# Tuning a minibinder against a DprA winged helix domain

The binder covers a patch of the DprA winged helix domain-containing protein from Luteitalea sp. where two helical stretches flank a loop. Glutamates lie on one side, arginines on the other, and methionine and leucine offer hydrophobic surface between them.

Target sequence: MPLHPKLQTEEGRDTMKLSGKPMRARTVGAMRPEEDLIVRMKNEFLEMPGLKLTCRQAQRLFGLDSETCTRLLGRLVELRFLLKRPDGTYLLAQ

Starting binder, 83 residues: QSKKLFFSSKMMARVLKKIKELKKMGKKNVDKALEYYEIAKKYVEAGGKTDISEEVVMEAMQKAINFVLDNEEEEEEKKKKNN

Modelled complex:
Amino acid sequence: MPLHPKLQTEEGRDTMKLSGKPMRARTVGAMRPEEDLIVRMKNEFLEMPGLKLTCRQAQRLFGLDSETCTRLLGRLVELRFLLKRPDGTYLLAQ
Amino acid sequence: QSKKLFFSSKMMARVLKKIKELKKMGKKNVDKALEYYEIAKKYVEAGGKTDISEEVVMEAMQKAINFVLDNEEEEEEKKKKNN
Repeated sequence: MPLHPKLQTEEGRDTMKLSGKPMRARTVGAMRPEEDLIVRMKNEFLEMPGLKLTCRQAQRLFGLDSETCTRLLGRLVELRFLLKRPDGTYLLAQ
Repeated sequence: QSKKLFFSSKMMARVLKKIKELKKMGKKNVDKALEYYEIAKKYVEAGGKTDISEEVVMEAMQKAINFVLDNEEEEEEKKKKNN
């Protein structure tokens, strides 16, 4: 049975997306913009192995507010994709 | 064997563009950041066949990136005040 998605309640507009693809209409139900941001964040670290960023630098690189960036970086550390150094920088966990 | 040090051309172009913009704005230390960027660019152009160690090259590129990202906050703050 086809679903009738609520287009007007979706906040995934193209202007909110990073320089990647429009993501607002991916699946039935709400597609979290954070999933797209996590993919972009992963790709940036993978494009330059050894890259180290503070949370503040990551906020600027990805265009994120402090709360969102802190949460997403923490998620990537929990997934063992990144590690957080004692000086507050994040880099690939390897 | 495996090369762990590389820089995508997209990232290299992005960093250079930002350094040039900050230079036009008269930011301090921009010439130093450009020197660091040029070290990484020469490494890439030589296909990694330079006398410069990969650690020095990575450190140089990191310093150029830090300069760009640290100065982006200052740039936005000035726009708020002047608008």

All structures and changes in binding here are computed, not measured.

The binder's N-terminal loop and helix 1 meet target Glu44, Glu47, Met48 and Pro49. Its helix 3 runs across target Met48 and Lys52 toward target Arg56, Gln57, Arg60 and Leu61. I label target residues as such; all others are the binder's. Each mutant is built on, and compared with, the best design so far, which I call the reference.

## The N-terminal loop and helix 3

After Phe7→Ile, the predicted affinity for the target is much higher. Both side chains rest against target Met48, but with isoleucine in this loop position, Lys10 and Met11 of helix 1 also reach target Glu47. My inference is that the smaller, branched residue keeps the hydrophobic contact while letting its neighbours settle closer. This mutant becomes the reference.

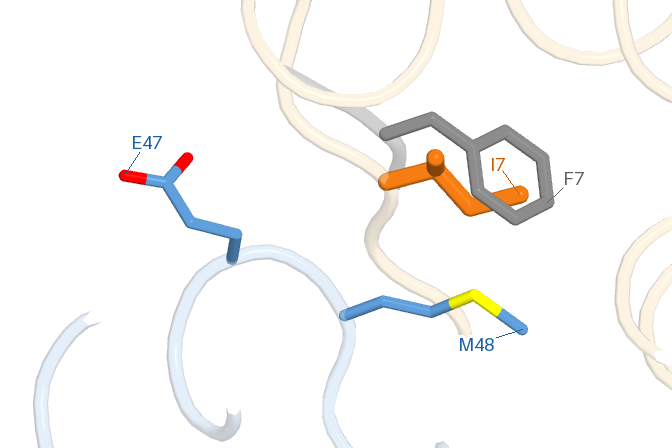
Phe7→Ile beside target Glu47 and Met48, with the old side chain gray, the new one orange and target residues blue. Dashes in these pictures mark polar contacts in a single prediction; the text follows the consensus of the predictions, so the two can differ.

The Met58→Phe/Glu73→Ala mutant is expected to bind on par with the reference. In helix 3, phenylalanine covers target Met48 and Gly50 as methionine does, while Ala73 gives up a salt bridge to target Arg56 but still touches target Arg60. The substitutions could each be neutral or could cancel out, and neither is kept.

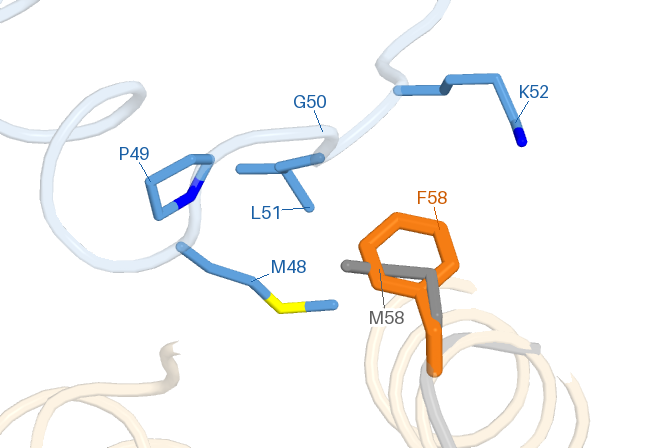
Met58→Phe with the target loop from Met48 to Lys52.

With Lys3→Glu, the binder likely ranks below the reference in predicted affinity. Neither residue holds a lasting contact with the target from this loop position. Elsewhere, Phe6 slips off target Glu47 and Glu73 gains packing against target Arg56. The charge reversal may make the loop less comfortable near the target's glutamates, though no direct contact shows this. Lys3 stays.

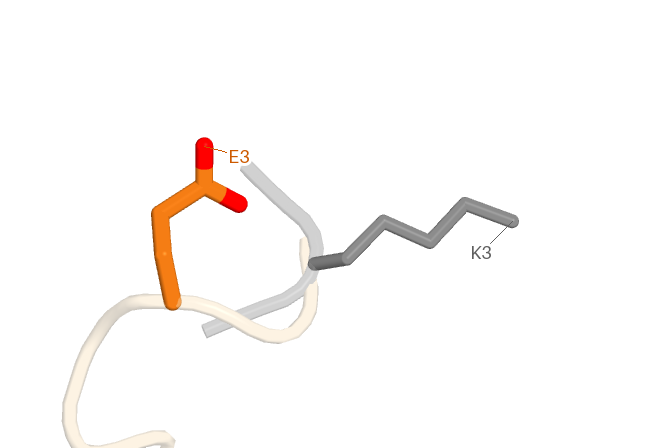
Lys3→Glu, with the earlier binder superimposed on the new pose.

Gln62→Tyr is predicted to render the binder far less potent at binding the target. Gln62, in helix 3, lies against target Lys52 and hydrogen-bonds to its backbone, whereas the tyrosine mutant cannot be placed reliably on the target. Exposed backbone suits a slim, flexible amide, and a bulky ring probably cannot reproduce that geometry. The reference keeps Gln62.

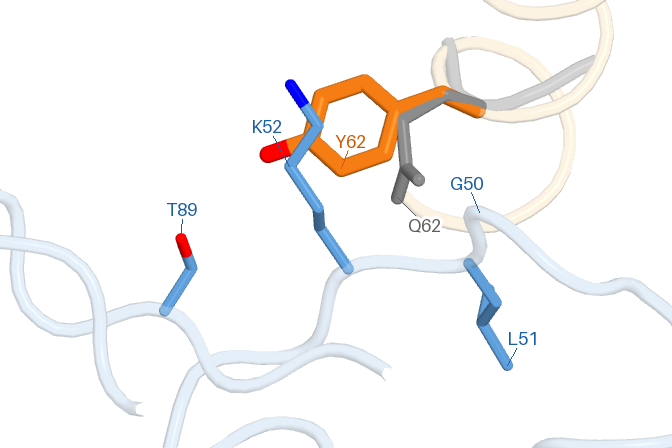
Gln62→Tyr overlaid on the earlier pose, near target Gly50, Leu51, Lys52 and Thr89.

## Helix 3 along the target's arginine-bearing helix

Here's my read on Glu73→Ile: a predicted gain in affinity. Glutamate forms a salt bridge with target Arg56 and touches target Arg60; isoleucine drops the charge and packs against target Arg56, Gln57 and Arg60. Those polar residues have hydrocarbon stems, which may favor a hydrophobic partner over an exposed ion pair.

The other side of the interface adjusts too. Met11 moves onto target Glu44 and Leu61, and Arg14 hydrogen-bonds to the backbone of target Arg60. Meanwhile, target Glu47 loses its packing with Lys10 and Met11 and its backbone-to-backbone hydrogen bond with Ser8. Ile73 joins Ile7 in the reference.

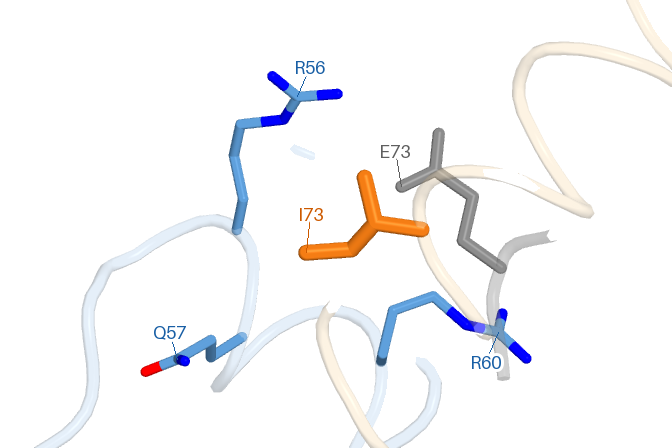
Glu73→Ile with target Arg56, Gln57 and Arg60.

The Glu77→Ala mutant's computed affinity for the target decreases. Glu77, a helical turn beyond Ile73, forms a salt bridge with target Arg56, and alanine offers no contact in its place. Met11 also leaves target Leu61, and Arg14 trades its bond to target Arg60 for a salt bridge with target Glu44. Ser8 regains its backbone bond and Ile65 picks up target Leu51. With so much moving, the cause is hard to isolate. Glu77 is retained.

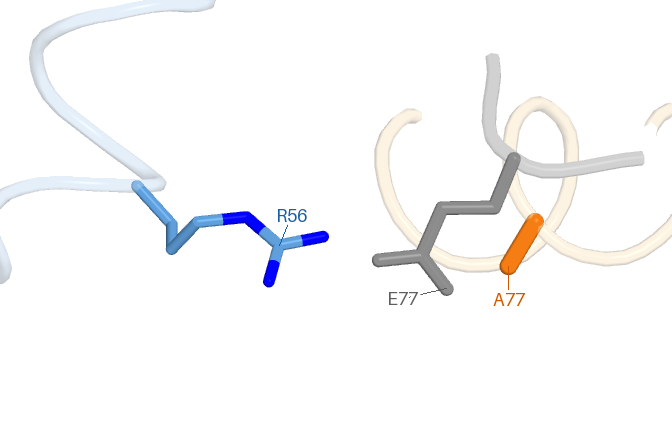
Glu77→Ala and target Arg56.

After Ile73→Val, the expected affinity is lower. Valine is only a methylene smaller, yet it has no steady hold on target Arg56, Gln57 or Arg60. Helix 1 also reverts, with Lys10 and Met11 back on target Glu47 and the bond from Arg14 to target Arg60 gone. Hydrophobic character alone seems insufficient unless the side chain fits against those stems, so Ile73 stays.

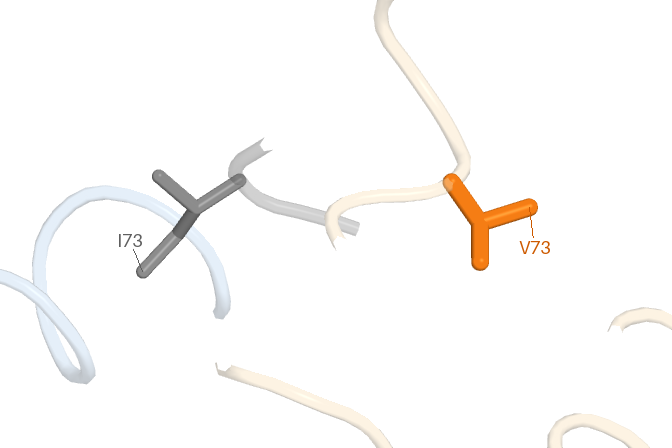
Ile73→Val, with the earlier binder aligned to the new pose.

The Glu77→Lys mutant is expected to bind about as well as the reference. Like alanine, lysine loses the salt bridge to target Arg56 and makes no lasting contact, and again Met11 leaves target Leu61 and Arg14 releases target Arg60. Since even a charge reversal is tolerated, the missing bridge alone cannot explain the alanine result. The reference is unchanged.

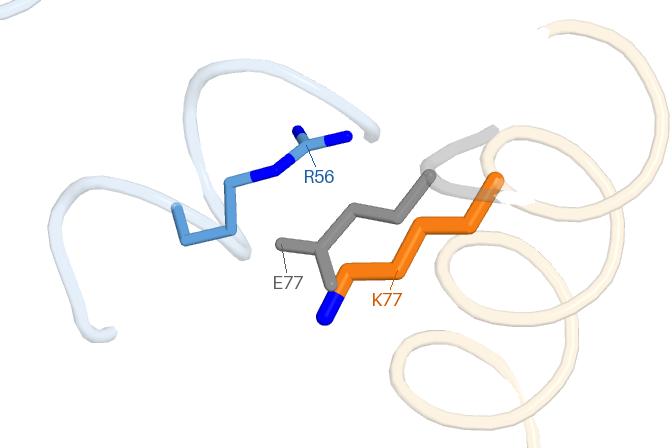
Glu77→Lys and target Arg56.

With Ile73→Asp, the design is predicted to rank below the reference as a binder. Aspartate touches target Arg60 and forms a salt bridge with it, but the packing against target Arg56 and Gln57 disappears, as does the bridge from Glu77 to target Arg56. As with glutamate, matching the arginines' charge appears to be worth less than covering their stems. Isoleucine keeps its place.

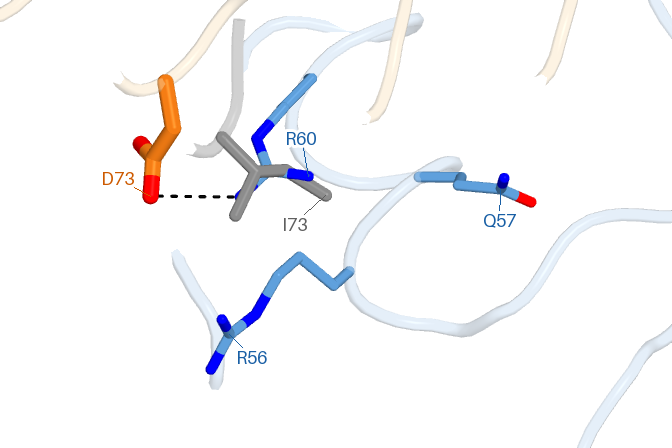
Ile73→Asp beside target Arg56, Gln57 and Arg60.

Asp70→Ser is predicted to render the binder neither more nor less potent. Asp70 hydrogen-bonds to target Gln57 from helix 3, while serine makes no persistent contact, and Lys10 and Met11 shift back to target Glu47. That hydrogen bond looks dispensable, perhaps because Asn66 also bonds to the same glutamine. The substitution is not carried forward.

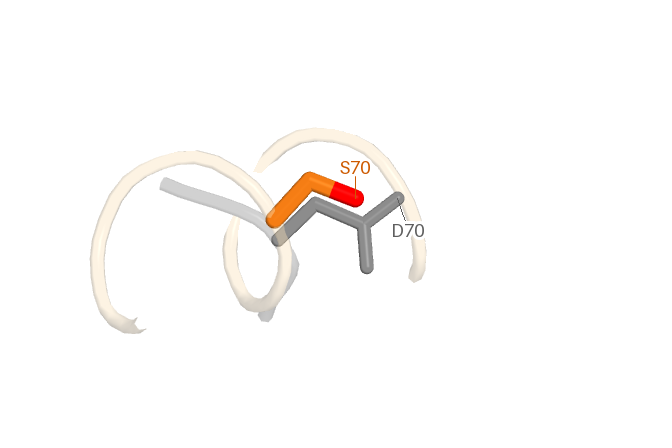
Asp70→Ser, with the earlier binder superimposed on the new pose.

My read on Leu69→Gln is a large expected loss in affinity. Leu69 sits against target Gln57 and Leu61, and with glutamine there, no trustworthy bound arrangement emerges. The side chains are similar in size, which points to polarity: an amide is costly to bury against a leucine. Leu69 remains.

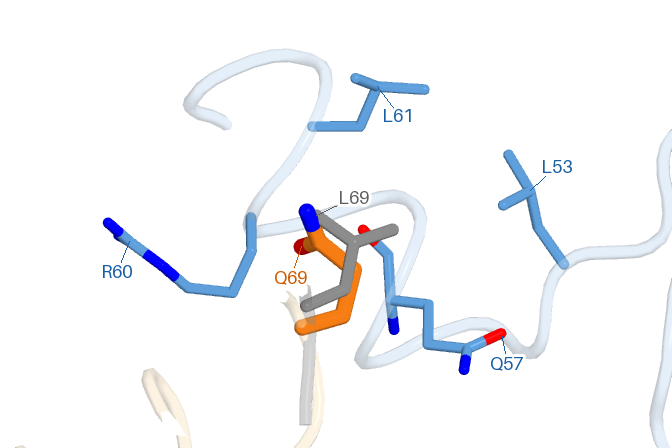
Leu69→Gln overlaid on the earlier pose, with target Leu53, Gln57, Arg60 and Leu61.

The Glu77→Trp mutant's modelled affinity decreases. The salt bridge to target Arg56 goes, the ring finds no stable partner, and Met11 and Arg14 rearrange much as they do with lysine. The contacts don't explain why lysine is tolerated while alanine and tryptophan are not, though this site may simply prefer a long, charged residue of either sign. Glu77 stays.

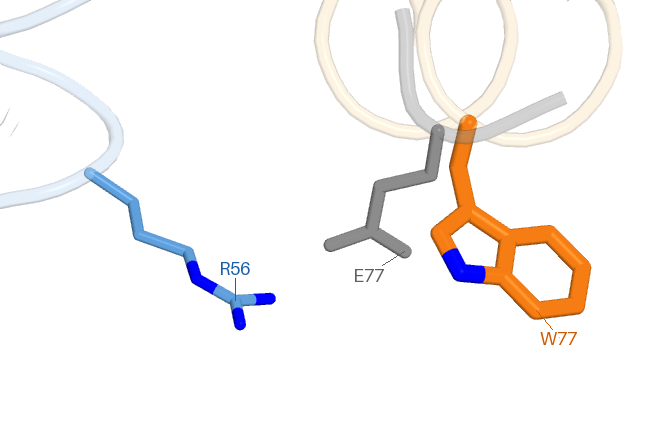
Glu77→Trp and target Arg56.

## Around target Glu47 and Met48

After Ser8→Ala, the predicted affinity is far lower. In the reference, this loop serine hydrogen-bonds to target Glu47; alanine has no hydroxyl and no steady contact. Arg14 also loses its bond to target Arg60, and new packing of Ile7 on target Glu47 and Leu69 on target Arg60 does not compensate. Serine plausibly anchors the loop leading into helix 1, and it is kept.

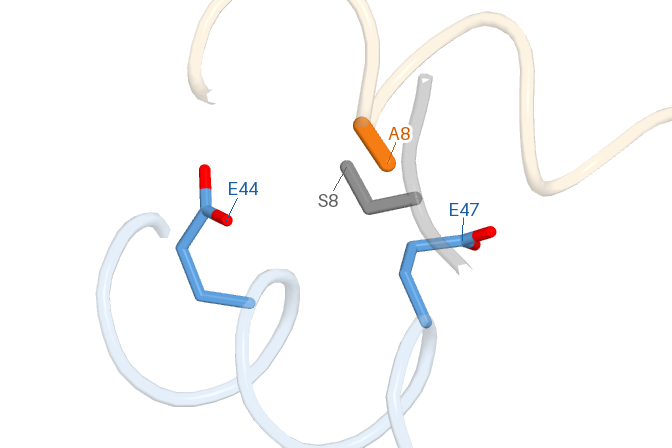
Ser8→Ala near target Glu44 and Glu47.

The Ala46→Ser/Met58→Arg mutant is predicted to bind more strongly than the reference. Binder position 46, in helix 2, has no lasting target contact before or after. At position 58, methionine's packing against target Met48, Gly50 and Leu51 gives way to a hydrogen bond from arginine to the backbone of target Pro49. A loop carbonyl is a natural partner for arginine, but neither substitution is tested alone, so the credit belongs to the pair. Both enter the reference.

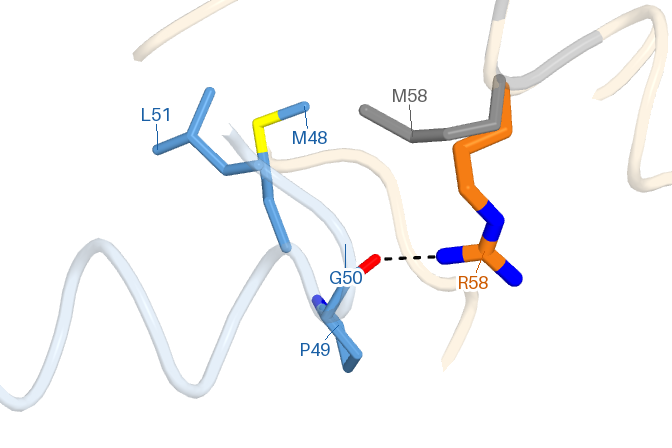
Met58→Arg with target Met48, Pro49, Gly50 and Leu51.

With Ile65→Gln/Leu69→Met, the binder ranks far below the reference in computed affinity. Ile65 covers target Met48, and Leu69, a turn further along helix 3, covers target Gln57 and Leu61. The mutant has no dependable pose, so its contacts are unknown. A polar residue at 65 and a more flexible one at 69 could each disturb this hydrophobic strip, and their effects cannot be separated. Neither is adopted.

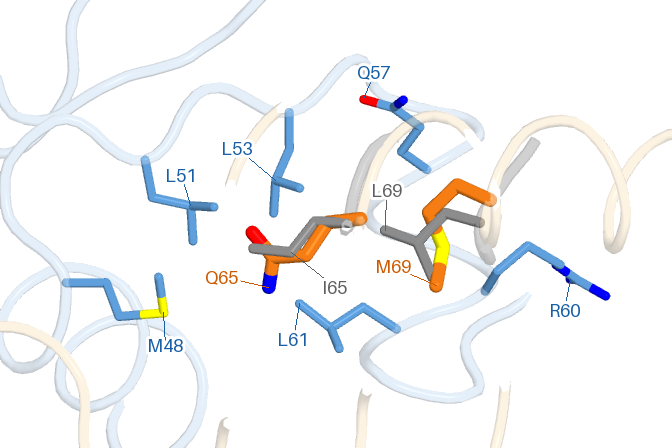
Ile65→Gln/Leu69→Met overlaid on the earlier pose, with target Met48, Leu51, Leu53, Gln57, Arg60 and Leu61.

Leu5→Val leaves the binder's expected potency about where it is. Leucine only grazes target Glu47 from the N-terminal loop, and valine makes no sustained contact, so there seems little to lose by shortening it. The reference keeps Leu5.

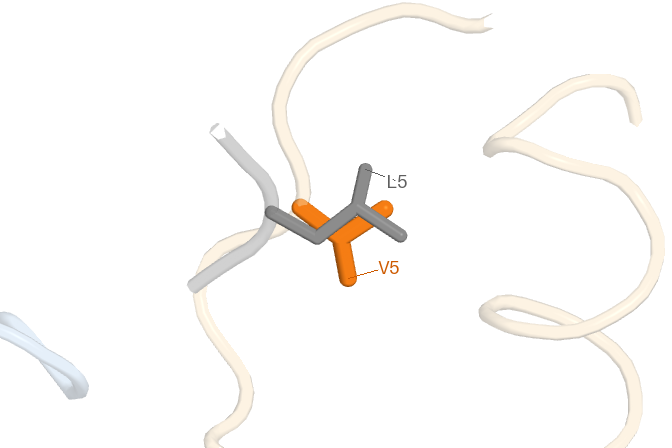
Close-up of Leu5→Val in the binder.

Here's my read on Ser8→Tyr: a large predicted loss in affinity. Serine hydrogen-bonds to target Glu47 and nestles against target Met48, while tyrosine holds neither and the binder shifts on the target. Met11 and Arg14 leave target Leu61, and Arg58 loses its bond to target Pro49. Salt bridges from Lys10 to target Glu47 and Arg14 to target Glu44 appear, but do not make up the difference. Together with alanine, this suggests that the position needs both a hydroxyl and a small size. Ser8 stays.

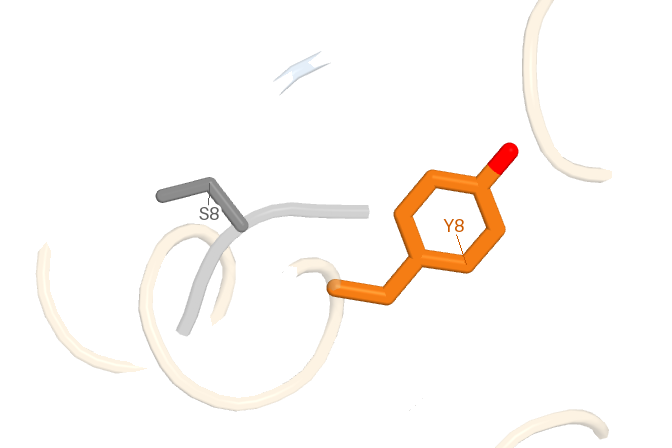
Ser8→Tyr, with the earlier binder aligned to the new pose.

## The interface as a whole

The best design carries Phe7→Ile/Ala46→Ser/Met58→Arg/Glu73→Ile. It is predicted to bind far better than the starting binder, and its interface is modelled with confidence.

Final sequence: QSKKLFISSKMMARVLKKIKELKKMGKKNVDKALEYYEIAKKYVESGGKTDISEEVVREAMQKAINFVLDNEIEEEEKKKKNN

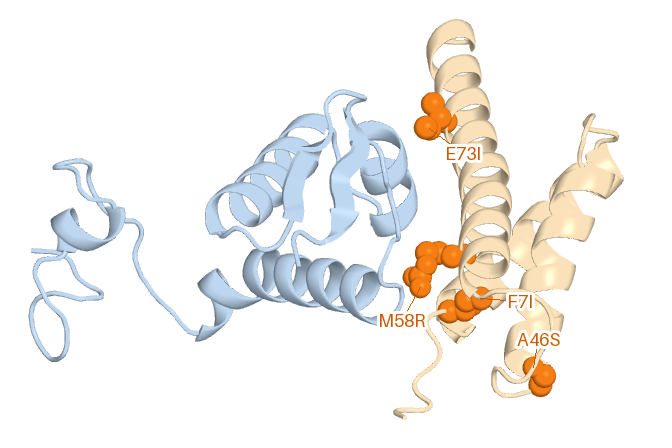
The final complex, with the target pale blue, the binder pale orange and the side chains that differ from the start as orange spheres.

The predictions favor a hydrophobic strip along helix 3: Ile65 on target Met48, Leu69 on target Gln57 and Leu61, and Ile73 across target Arg56, Gln57 and Arg60. Along the target's loop they favor side chains that hydrogen-bond to backbone, namely Gln62 at target Lys52 and Arg58 at target Pro49, the latter supported only together with Ser46. In the binder's loop, they prefer isoleucine to phenylalanine at 7 and a small hydrogen-bonding serine at 8, facing target Glu47.

Positions 5 and 70 look more forgiving, and 77 accepts glutamate or lysine better than alanine or tryptophan. On these predictions, avoid glutamate at 3, alanine or a bulky ring at 8, tyrosine at 62, polar residues in the hydrophobic strip, and valine or an acid at 73, however inviting the nearby arginines make a negative charge look.